Antibody Fv design against an RNA 2',3'-cyclic phosphodiesterase

The target was an RNA 2',3'-cyclic phosphodiesterase from Chloroflexota.

Target sequence: MEQVRAFIAIELTAELKRALALIQSRLKTESRSPVKWVEPDSTHLTLKFLGSVDSEKIEEITSVMSTAARGIGPFELELNGLGVFPGPRQVHVIWVGLGGDLTRLGQLQQRIETGLIPLGFTPESRAFSPHLTLARVRDNTTPGERQQLGRTVEGAQLMSAGSLHVDSVHLIRSQLTRQGAIYSRLRTVKLD

Starting Fv, numbered sequentially along each chain: VH: EVQLVESGGGLVQPGGSLRLSCSASGFTLDDAYMHWVRQVPGKGLVWISFTRGDNSLIAYADSVRGRFIISRDNAKNTLYLEMNNLRGEDTAVYYCARWGKFSEDWGQGTLVTVSS VL: DIQLTQSPDSLAVSLGERATINCKSSQSLFYDDFYASRLNWYQQRPGQPPRLLIHWASVRASGVPDRFSGSGFGTDFTLTITSLQAEDVAIYYCQQDKKLPVTFGQGTKLEIK

The predicted pose of the binder on its target:
């Protein structure tokens, strides 16, 4: 049977994607380090990576998503803070955090994790940290450049203009091509 | 200051039961991922179980599934491990731990000895 | 289950010299989130709980001296200790948390020669 690479995520609005692009533009002005900036159109709020799954399992996964969404009405999130991974002395990833109704977001994510266990998907053993990736630091970046980039991100002011109305959760297929990853929706589940 | 303090270890006969506690201070258990890891004296580390939130997500190693019950009481800020039908191979130092995304906290451990 | 095999089982190294410990995973530990490997290194001194040294294969935990470094990707990983100090006498473990059950390597005992 056909294998598909998939993940479960909340998609961003055009408005939030523009907000991410503005943040990236400001950080580009303040840093000359070799950083690969993520295109906002390729950015998702990922709740669960599934890896390669049999296409026959898509309906069962969708049923889990539907059950998880039951009783969770639409909610609001907002951009909240800039951060780095793993830390400002050894930056590998630059991200923006999320605020707003983190309670409903956490409930949704937890229910998805729990419902996927019978289908053979192992839950995470460490805390869920909702975020949106802005950039990846290139492998040839020196330790000094990484530290300077970390200081730049820590000193940056985030305009908190971006918000996200969450009314659905999606099962998304990713396909790796020579030109990069291609994303398509496999399924959509609305919040009550 | 974060502290995790295990208690409740001791000597128990095979087939017996024991309940371990892990008192947390310096943080609340509310959304923490709390783990139990054991170590037979002179041997390596073996992961046993974790719980998240108000006991809504729980996982166990196969060697303890059906015999051990992890739980938490967030109001008392305490993690528990109820151990039933104990066997000689359960003899170990038992650690509780908080595993965050970027950091960890470990207790000092409590010794459980299963011997006739 | 993902098995982790460390080598060597023990080693003795002179003060100020370099120690190298290897860890091999039975499956790739690459994880899409943060695009890094889910491999951690721990130090355990006698009578103490484990201490996180390295997370995500290469990132020193808070308070860990510069002489500790991790490298590797996918299935093959290395912990390197330069300028060995007396307080570095311990057992070192690798650990993966990509998949349940969480598993540890068998440990490597480091001694001063």
């Amino acid at each position: 049977m056909e294998q598909v690479r998939a993940f479960i995520a909340i998609e961003l609005t055009a408005e939030l994607k523009r907000a991410l692009a503005l943040i990236q533009s400001r950080l580009k002005t303040e840093s000359r380090s070799p950083v690969k900036w993520v295109e906002p159109d390729s950015t998702h709020l990922t709740l669960k990576f599934l890896g390669s799954v049999d296409s026959e399992k898509i309906e069962e996964i969708t049923s889990v998503m539907s059950t998880a969404a039951r009783g969770i009405g639409p909610f609001e999130l907002e951009l909240n803070g800039l951060g780095v991974f793993p830390g400002p002395r050894q930056v590998h990833v630059i991200w923006v955090g999320l605020g707003g109704d983190l309670t409903r977001l956490g409930q949704l994510q937890q229910r998805i994790e729990t419902g996927l266990i019978p289908l053979g998907f192992t839950p995470e053993s460490r805390a869920f940290s909702p975020h949106l990736t802005l950039a990846r630091v290139r492998d040839n970046t020196t330790p000094g450049e990484r530290q300077q980039l970390g200081r730049t991100v820590e000193g940056a002011q985030l305009m908190s203009a971006g918000s996200l109305h969450v009314d659905s959760v999606h099962l998304i297929r990713s396909q790796l091509t020579r030109q990069g990853a291609i994303y398509s929706r496999l399924r959509t589940v609305k919040l009550d | 200051e974060v502290q995790l303090v295990e208690s409740g270890g001791g000597l128990v006969q095979p087939g017996g039961s024991l309940r371990l506690s892990c008192s947390a201070s310096g943080f609340t258990l509310d959304d923490a991922y709390m783990h139990w890891v054991r170590q037979v004296p002179g041997k390596g580390l073996v992961w046993i179980s974790f719980t998240r939130g108000d006991n809504s997500l729980i996982a166990y190693a196969d060697s303890v599934r059906g015999r051990f019950i992890i739980s938490r009481d967030n109001a008392k800020n305490t993690l528990y491990l109820e151990m039933n039908n104990l066997r000689g191979e359960d003899t170990a130092v038992y650690y509780c731990a908080r595993w965050g995304k970027f950091s960890e906290d470990w207790g000092q451990g409590t010794l459980v000895t299963v011997s006739s | 289950d993902i098995q982790l095999t460390q080598s060597p089982d023990s080693l003795a190294v002179s003060l100020g010299e370099r120690a190298t410990i290897n860890c091999k995973s039975s499956q790739s530990l690459f994880y899409d989130d943060f695009y890094a490997s889910r491999l951690n290194w721990y130090q355990q001194r006698p009578g103490q709980p484990p201490r996180l040294l390295i997370h995500w294969a290469s990132v020193r935990a808070s308070g860990v001296p510069d002489r500790f470094s991790g490298s590797g990707f996918g299935t093959d990983f290395t912990l390197t200790i330069t300028s060995l100090q007396a307080e570095d006498v311990a057992i070192y473990y690798c650990q993966q948390d990509k998949k349940l059950p969480v598993t540890f390597g068998q440990g490597t005992k480091l001694e001063i020669k």

Every structure and binding outcome here was computed, and none was measured.

The first round tried heavy-chain Lys101→Arg + Glu104→Lys, which was predicted to worsen binding greatly. In CDR-H3, Lys101 had only grazed target Arg126 and Ala127, while Glu104 had formed a salt bridge with that arginine. The variant could not be placed reliably on the target. Reversing the charge beside Arg126 was the likely cause, though the substitutions were not tested separately.

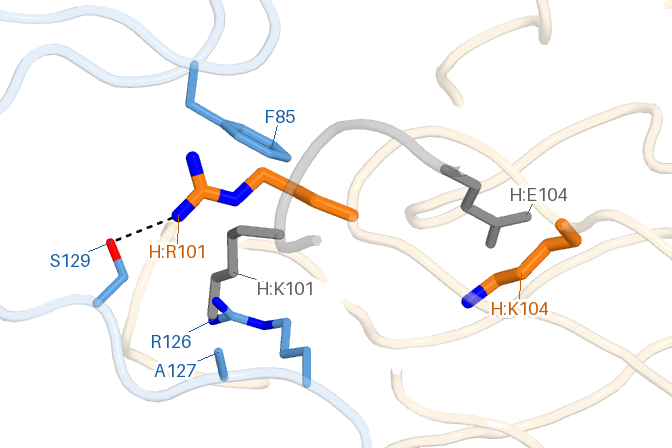
Heavy-chain Lys101→Arg + Glu104→Lys near target Arg126, Ala127 and Ser129, with old side chains gray, new ones orange and target residues blue. Only one of the repeated predictions is pictured each time, with dashes for its possible hydrogen bonds; the text counts only contacts that most of the models share.

Light-chain Phe34→Leu + Leu100→Ser left the modelled complex about as stable as before. In CDR-L1, Phe34 had rested on target Phe85, Val93 and His131, and the leucine settled against target Phe128 instead. In CDR-L3, the serine kept target Thr122 but let go of Pro123. Both sites seemed to tolerate smaller side chains, but the starting design stayed.

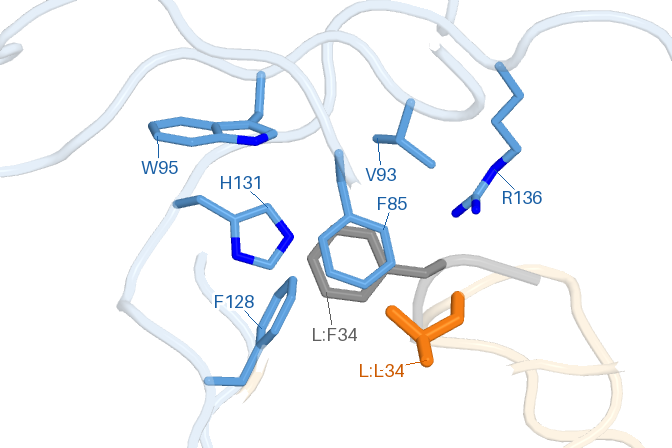
Light-chain Phe34→Leu with target Phe85, Val93, Phe128 and His131.

The binder was next changed by heavy-chain Tyr33→Asp + light-chain Val59→Glu, and what followed was a severe impairment of predicted binding. The CDR-H1 tyrosine had lain along target Ser125, Arg126 and Ala127, and the CDR-L2 valine against target Pro86. No dependable binding pose emerged. Each substitution replaced a packing side chain with a carboxylate, which is costly to bury, so either could have been responsible.

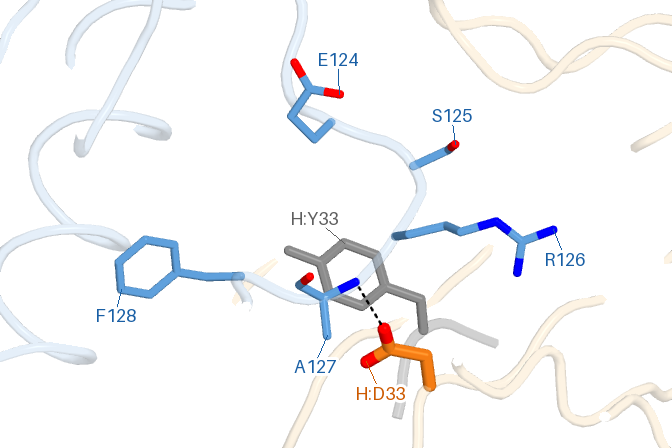
Heavy-chain Tyr33→Asp with the target loop from Glu124 to Phe128.

Round four made two CDR-L1 substitutions, light-chain Asp32→Gly + Arg38→His, and the computed outcome was a decline. Asp32 had paired with target Arg5 and packed on Phe49, whereas glycine merely brushed Phe49. Arg38 had paired with target Glu124, and histidine found no lasting partner. Losing these salt bridges apparently outweighed both a new one, between heavy-chain Arg52 and target Glu113, and the removal of a positive charge near target Arg126.

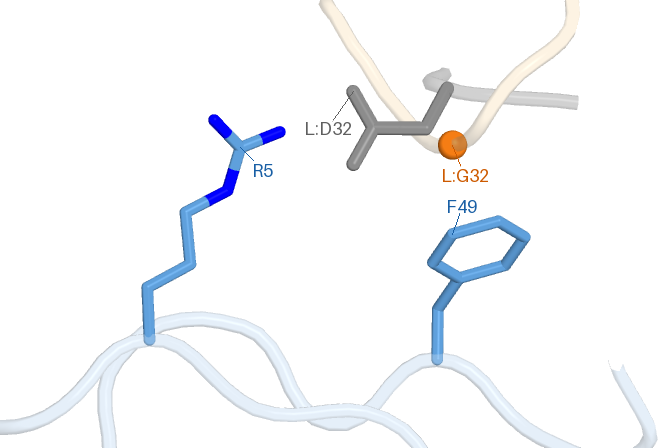
Light-chain Asp32→Gly with target Arg5 and Phe49.

Once heavy-chain Phe102→Tyr + light-chain Tyr35→Trp was introduced, the predicted interaction stayed much as in the best design so far. The new CDR-H3 tyrosine left target Phe85 and only skimmed Ser129, while the CDR-L1 tryptophan loosened the packing on target Arg136. Light-chain Phe34 also slipped off target Val93. These losses did not explain the neutral result, and neither substitution was kept.

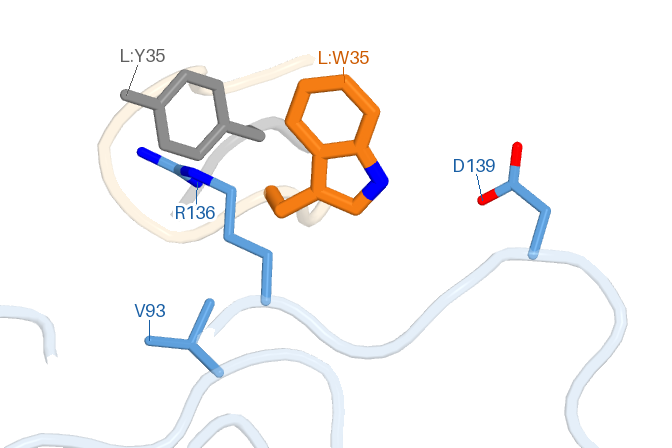
Light-chain Tyr35→Trp with target Val93, Arg136 and Asp139.

Round six tried light-chain Tyr31→Lys + Leu100→Tyr, which was expected to weaken binding. Tyr31 had packed on target Phe49 and Glu124 and hydrogen-bonded to the latter, and lysine offered only a salt bridge to Glu124. The tyrosine at 100 added packing on target Ser125 and a hydrogen bond to the Pro123 backbone. Other polar contacts formed, including some to target Glu113, but heavy-chain Phe50 lost target Ser125 and light-chain Phe34 lost target Phe85 and Val93. The added polar contacts may not have repaid this disturbed packing.

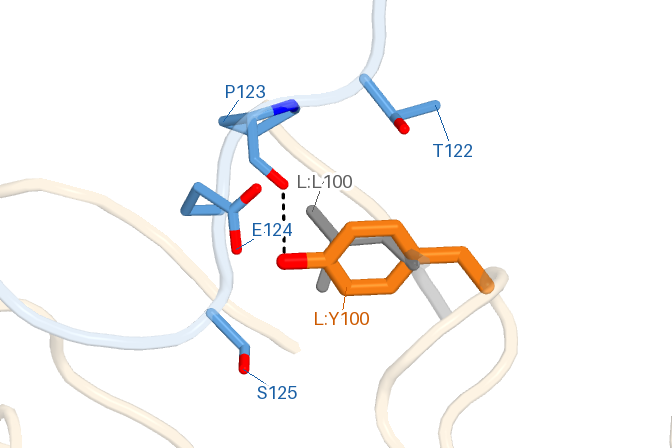
Light-chain Leu100→Tyr with target Thr122, Pro123, Glu124 and Ser125.

Heavy-chain Ser56→Pro + light-chain Asp32→Glu stabilized the predicted complex. The CDR-H2 proline gave up the serine's hydrogen bond to Gln110 on a target helix, but the backbone of heavy-chain Asn55 took up that partner, perhaps because proline restrained the loop. The longer glutamate held the salt bridge to target Arg5. Light-chain Tyr35 gained hydrogen bonds to target Asp139 and the His92 backbone, although light-chain packing on target Phe49 and Val93 diminished. The credit could not be divided, and both substitutions were carried forward.

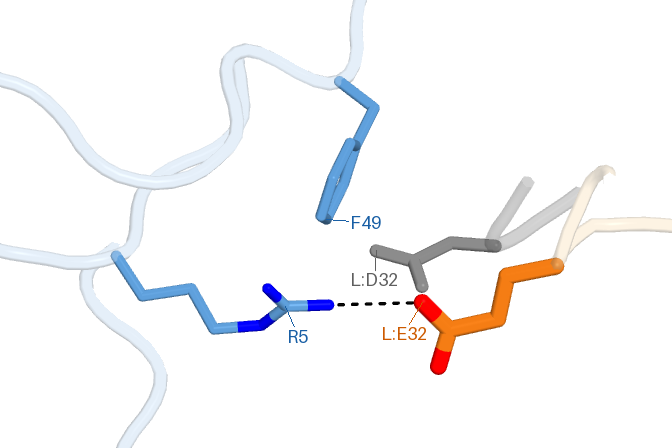
Light-chain Asp32→Glu with target Arg5 and Phe49.

That design was changed by heavy-chain Pro56→Trp + Trp99→Met, and modelled binding was impaired. The new tryptophan packed on target Gln110 and Arg111, where proline had made little contact, but the hydrogen bond from heavy-chain Asn55 disappeared. In CDR-H3, methionine still lay against target Arg126 and added a backbone hydrogen bond to Ala127. A less restrained CDR-H2, or the loss of an aromatic ring beside the arginine, could have accounted for the result.

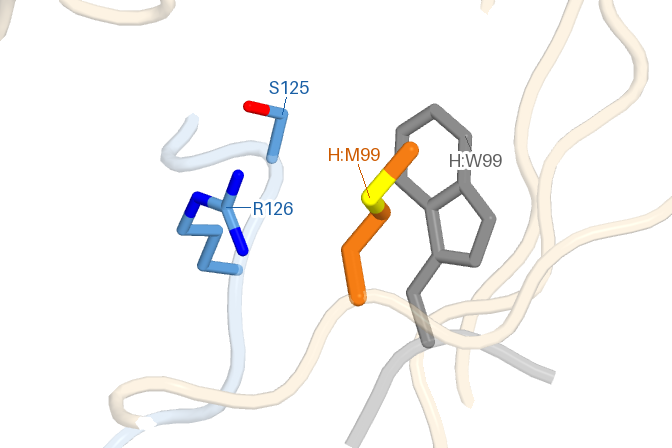
Heavy-chain Trp99→Met with target Ser125 and Arg126.

Round nine brought light-chain Tyr31→Val + Leu100→Ile, and the predicted outcome was essentially no change. Valine lost the tyrosine's hold on target Glu124, while isoleucine stayed on target Pro123 and made a backbone hydrogen bond to Thr122. The tyrosine at 31 thus looked dispensable here, suggesting that round six had suffered from the lysine itself or from the bulk at 100. The pair was not kept.

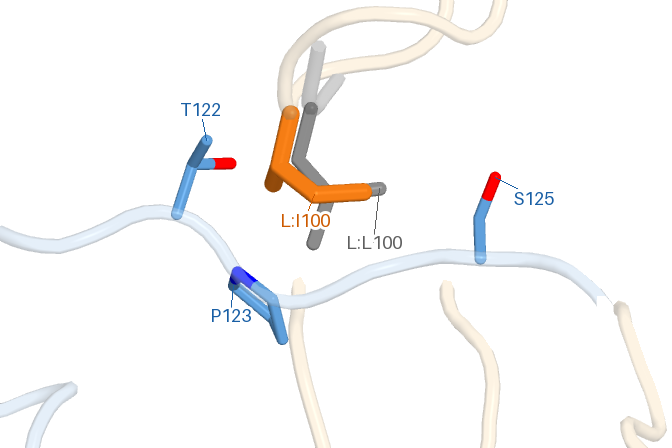
Light-chain Leu100→Ile with target Thr122, Pro123 and Ser125.

Once heavy-chain Gly100→Lys + light-chain Ala36→Asn was made, the computed interaction was strengthened. The CDR-H3 glycine had by then been only loosely touching target Arg126 and Ala127. Lysine hydrogen-bonded to Arg126 through its backbone, so it may have helped by settling the loop rather than through its charge. In CDR-L1, alanine had grazed target Phe85 and His92, and asparagine made no persistent contact. Light-chain Tyr31 regained target Phe49, while light-chain Tyr35 lost target His92 and Asp139. Both substitutions were retained, their separate effects unknown.

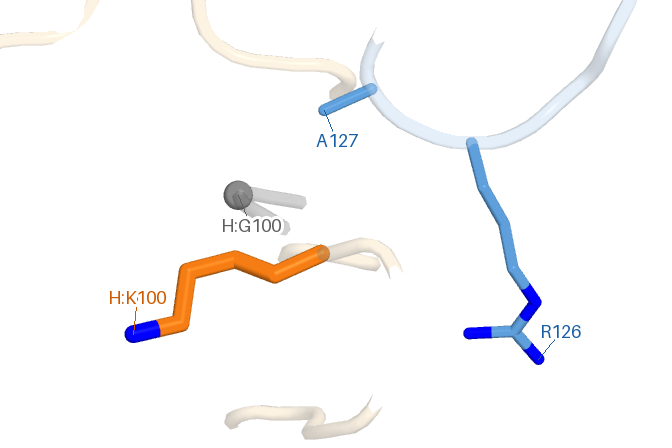
Heavy-chain Gly100→Lys with target Arg126 and Ala127.

Round eleven tried heavy-chain Phe50→Tyr + Phe102→Tyr, which was predicted to worsen binding. In CDR-H2, Phe50 had packed on target Pro123 and Ser125. Tyrosine traded Pro123 for Glu124, hydrogen-bonding to its backbone, and light-chain Tyr31 stopped packing on that glutamate. The tyrosine at 102 stayed on target Phe85. Since it had been tolerated in round five, suspicion fell more on the hydroxyl at 50, though this was not isolated.

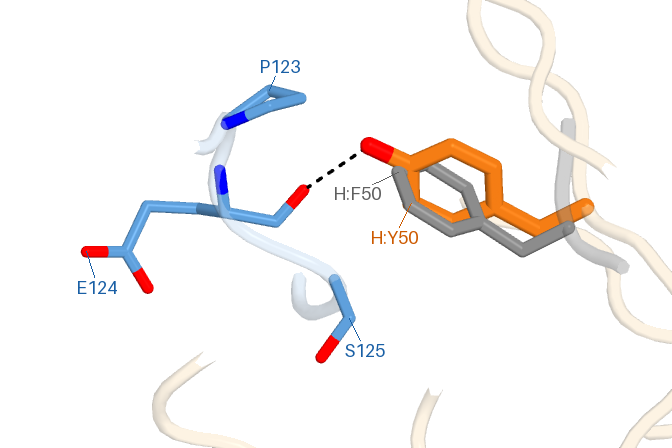
Heavy-chain Phe50→Tyr with target Pro123, Glu124 and Ser125.

Light-chain Asp33→Asn, on its own, destabilized the modelled complex. Both side chains packed on target Phe49 from CDR-L1, but light-chain Tyr31 lost its contact with that ring. The contacts explained little beyond this. With the shape nearly unchanged, the carboxylate itself probably mattered, perhaps because target Arg5 and His131 lay in the same region.

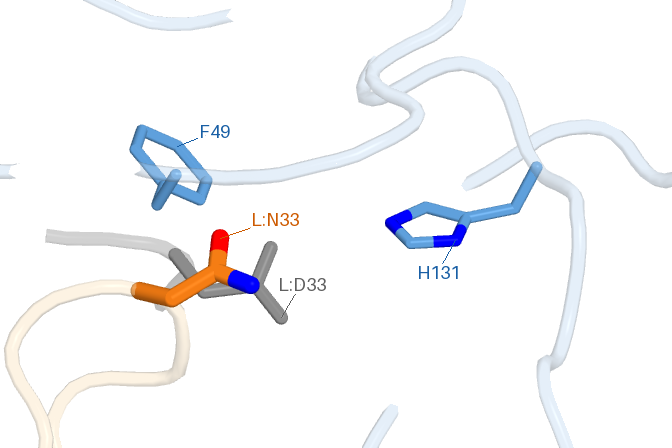
Light-chain Asp33→Asn with target Phe49 and His131.

The binder was then changed by light-chain Val59→Gly, and predicted binding was enhanced. Valine had packed on target Pro86 and His92, whereas glycine only brushed Pro86 and Gln90. Elsewhere, heavy-chain Trp99 gained a backbone hydrogen bond to target Ala127 and light-chain Asp33 hydrogen-bonded to target His131, at the cost of some packing on target Pro123 and Glu124. Removing the side chain may have let the Fv seat better, which would also fit the poor result of the pair containing glutamate here. The glycine was carried forward.

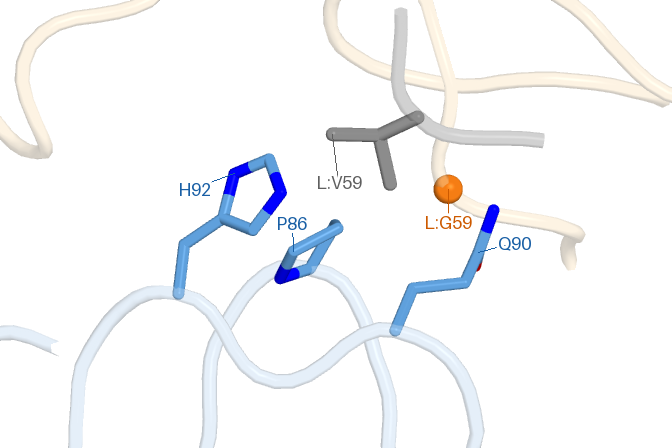
Light-chain Val59→Gly with target Pro86, Gln90 and His92.

Round fourteen made the substitution light-chain Asn36→Glu, and the computed outcome was a decline. Asparagine had by now come to rest on target Phe85, and glutamate did the same, so the contacts did not distinguish them. A charge with no partner beside an aromatic ring was plausibly less welcome than a neutral amide. The asparagine stayed.

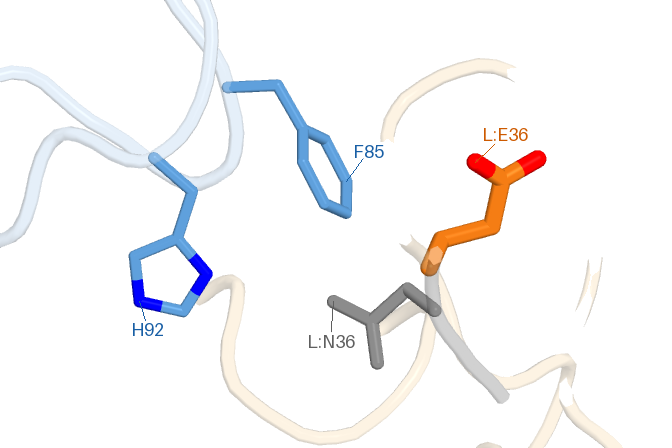
Light-chain Asn36→Glu with target Phe85 and His92.

The best design overall came from round thirteen and carried heavy-chain Ser56→Pro + Gly100→Lys with light-chain Asp32→Glu + Ala36→Asn + Val59→Gly. It was predicted to bind far better than the starting Fv, with a confidently modelled interface.

Final sequence: VH: EVQLVESGGGLVQPGGSLRLSCSASGFTLDDAYMHWVRQVPGKGLVWISFTRGDNPLIAYADSVRGRFIISRDNAKNTLYLEMNNLRGEDTAVYYCARWKKFSEDWGQGTLVTVSS VL: DIQLTQSPDSLAVSLGERATINCKSSQSLFYEDFYNSRLNWYQQRPGQPPRLLIHWASGRASGVPDRFSGSGFGTDFTLTITSLQAEDVAIYYCQQDKKLPVTFGQGTKLEIK

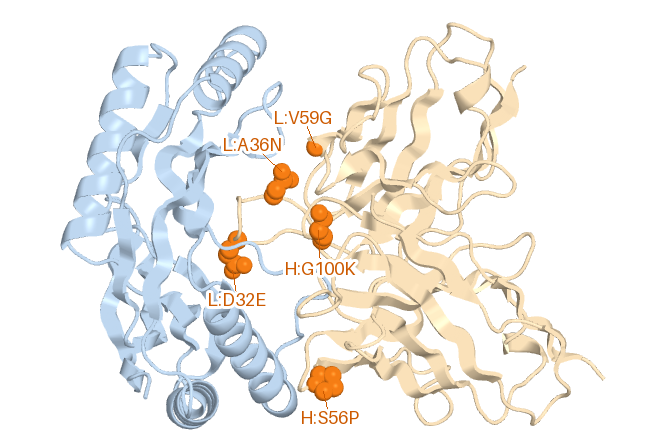
The whole final complex, with the target pale blue, the binder pale orange and side chains that differ from the start as orange spheres.

The predictions favored a binder centered on the target loop from Thr122 to Ala127. Target Arg126 was met by acids at heavy-chain 104 and light-chain 97, aromatics at heavy-chain 33 and 99, and the backbone of heavy-chain Lys100. Heavy-chain His35 and Phe50 held target Ser125, and light-chain Arg38 paired with target Glu124. On the target strands, the models favored acids at light-chain 32 and 33, facing Arg5 and His131, and uncharged side chains around Phe85, namely heavy-chain Phe102 and light-chain Phe34, Asn36 and Trp56. At the target helix bearing Gln109 and Gln110, heavy-chain Arg52 and Asn55 supplied hydrogen bonds, with proline next to the asparagine. Glycine was preferred at light-chain 59, beside target Pro86.

The clearest things to avoid, by these predictions, were neutralizing light-chain Asp33 and placing glutamate at light-chain 36. Paired substitutions also argued, less directly, against breaking the salt bridges, replacing heavy-chain Tyr33 with an acid, and adding bulk at heavy-chain 50 and 56 or light-chain 100.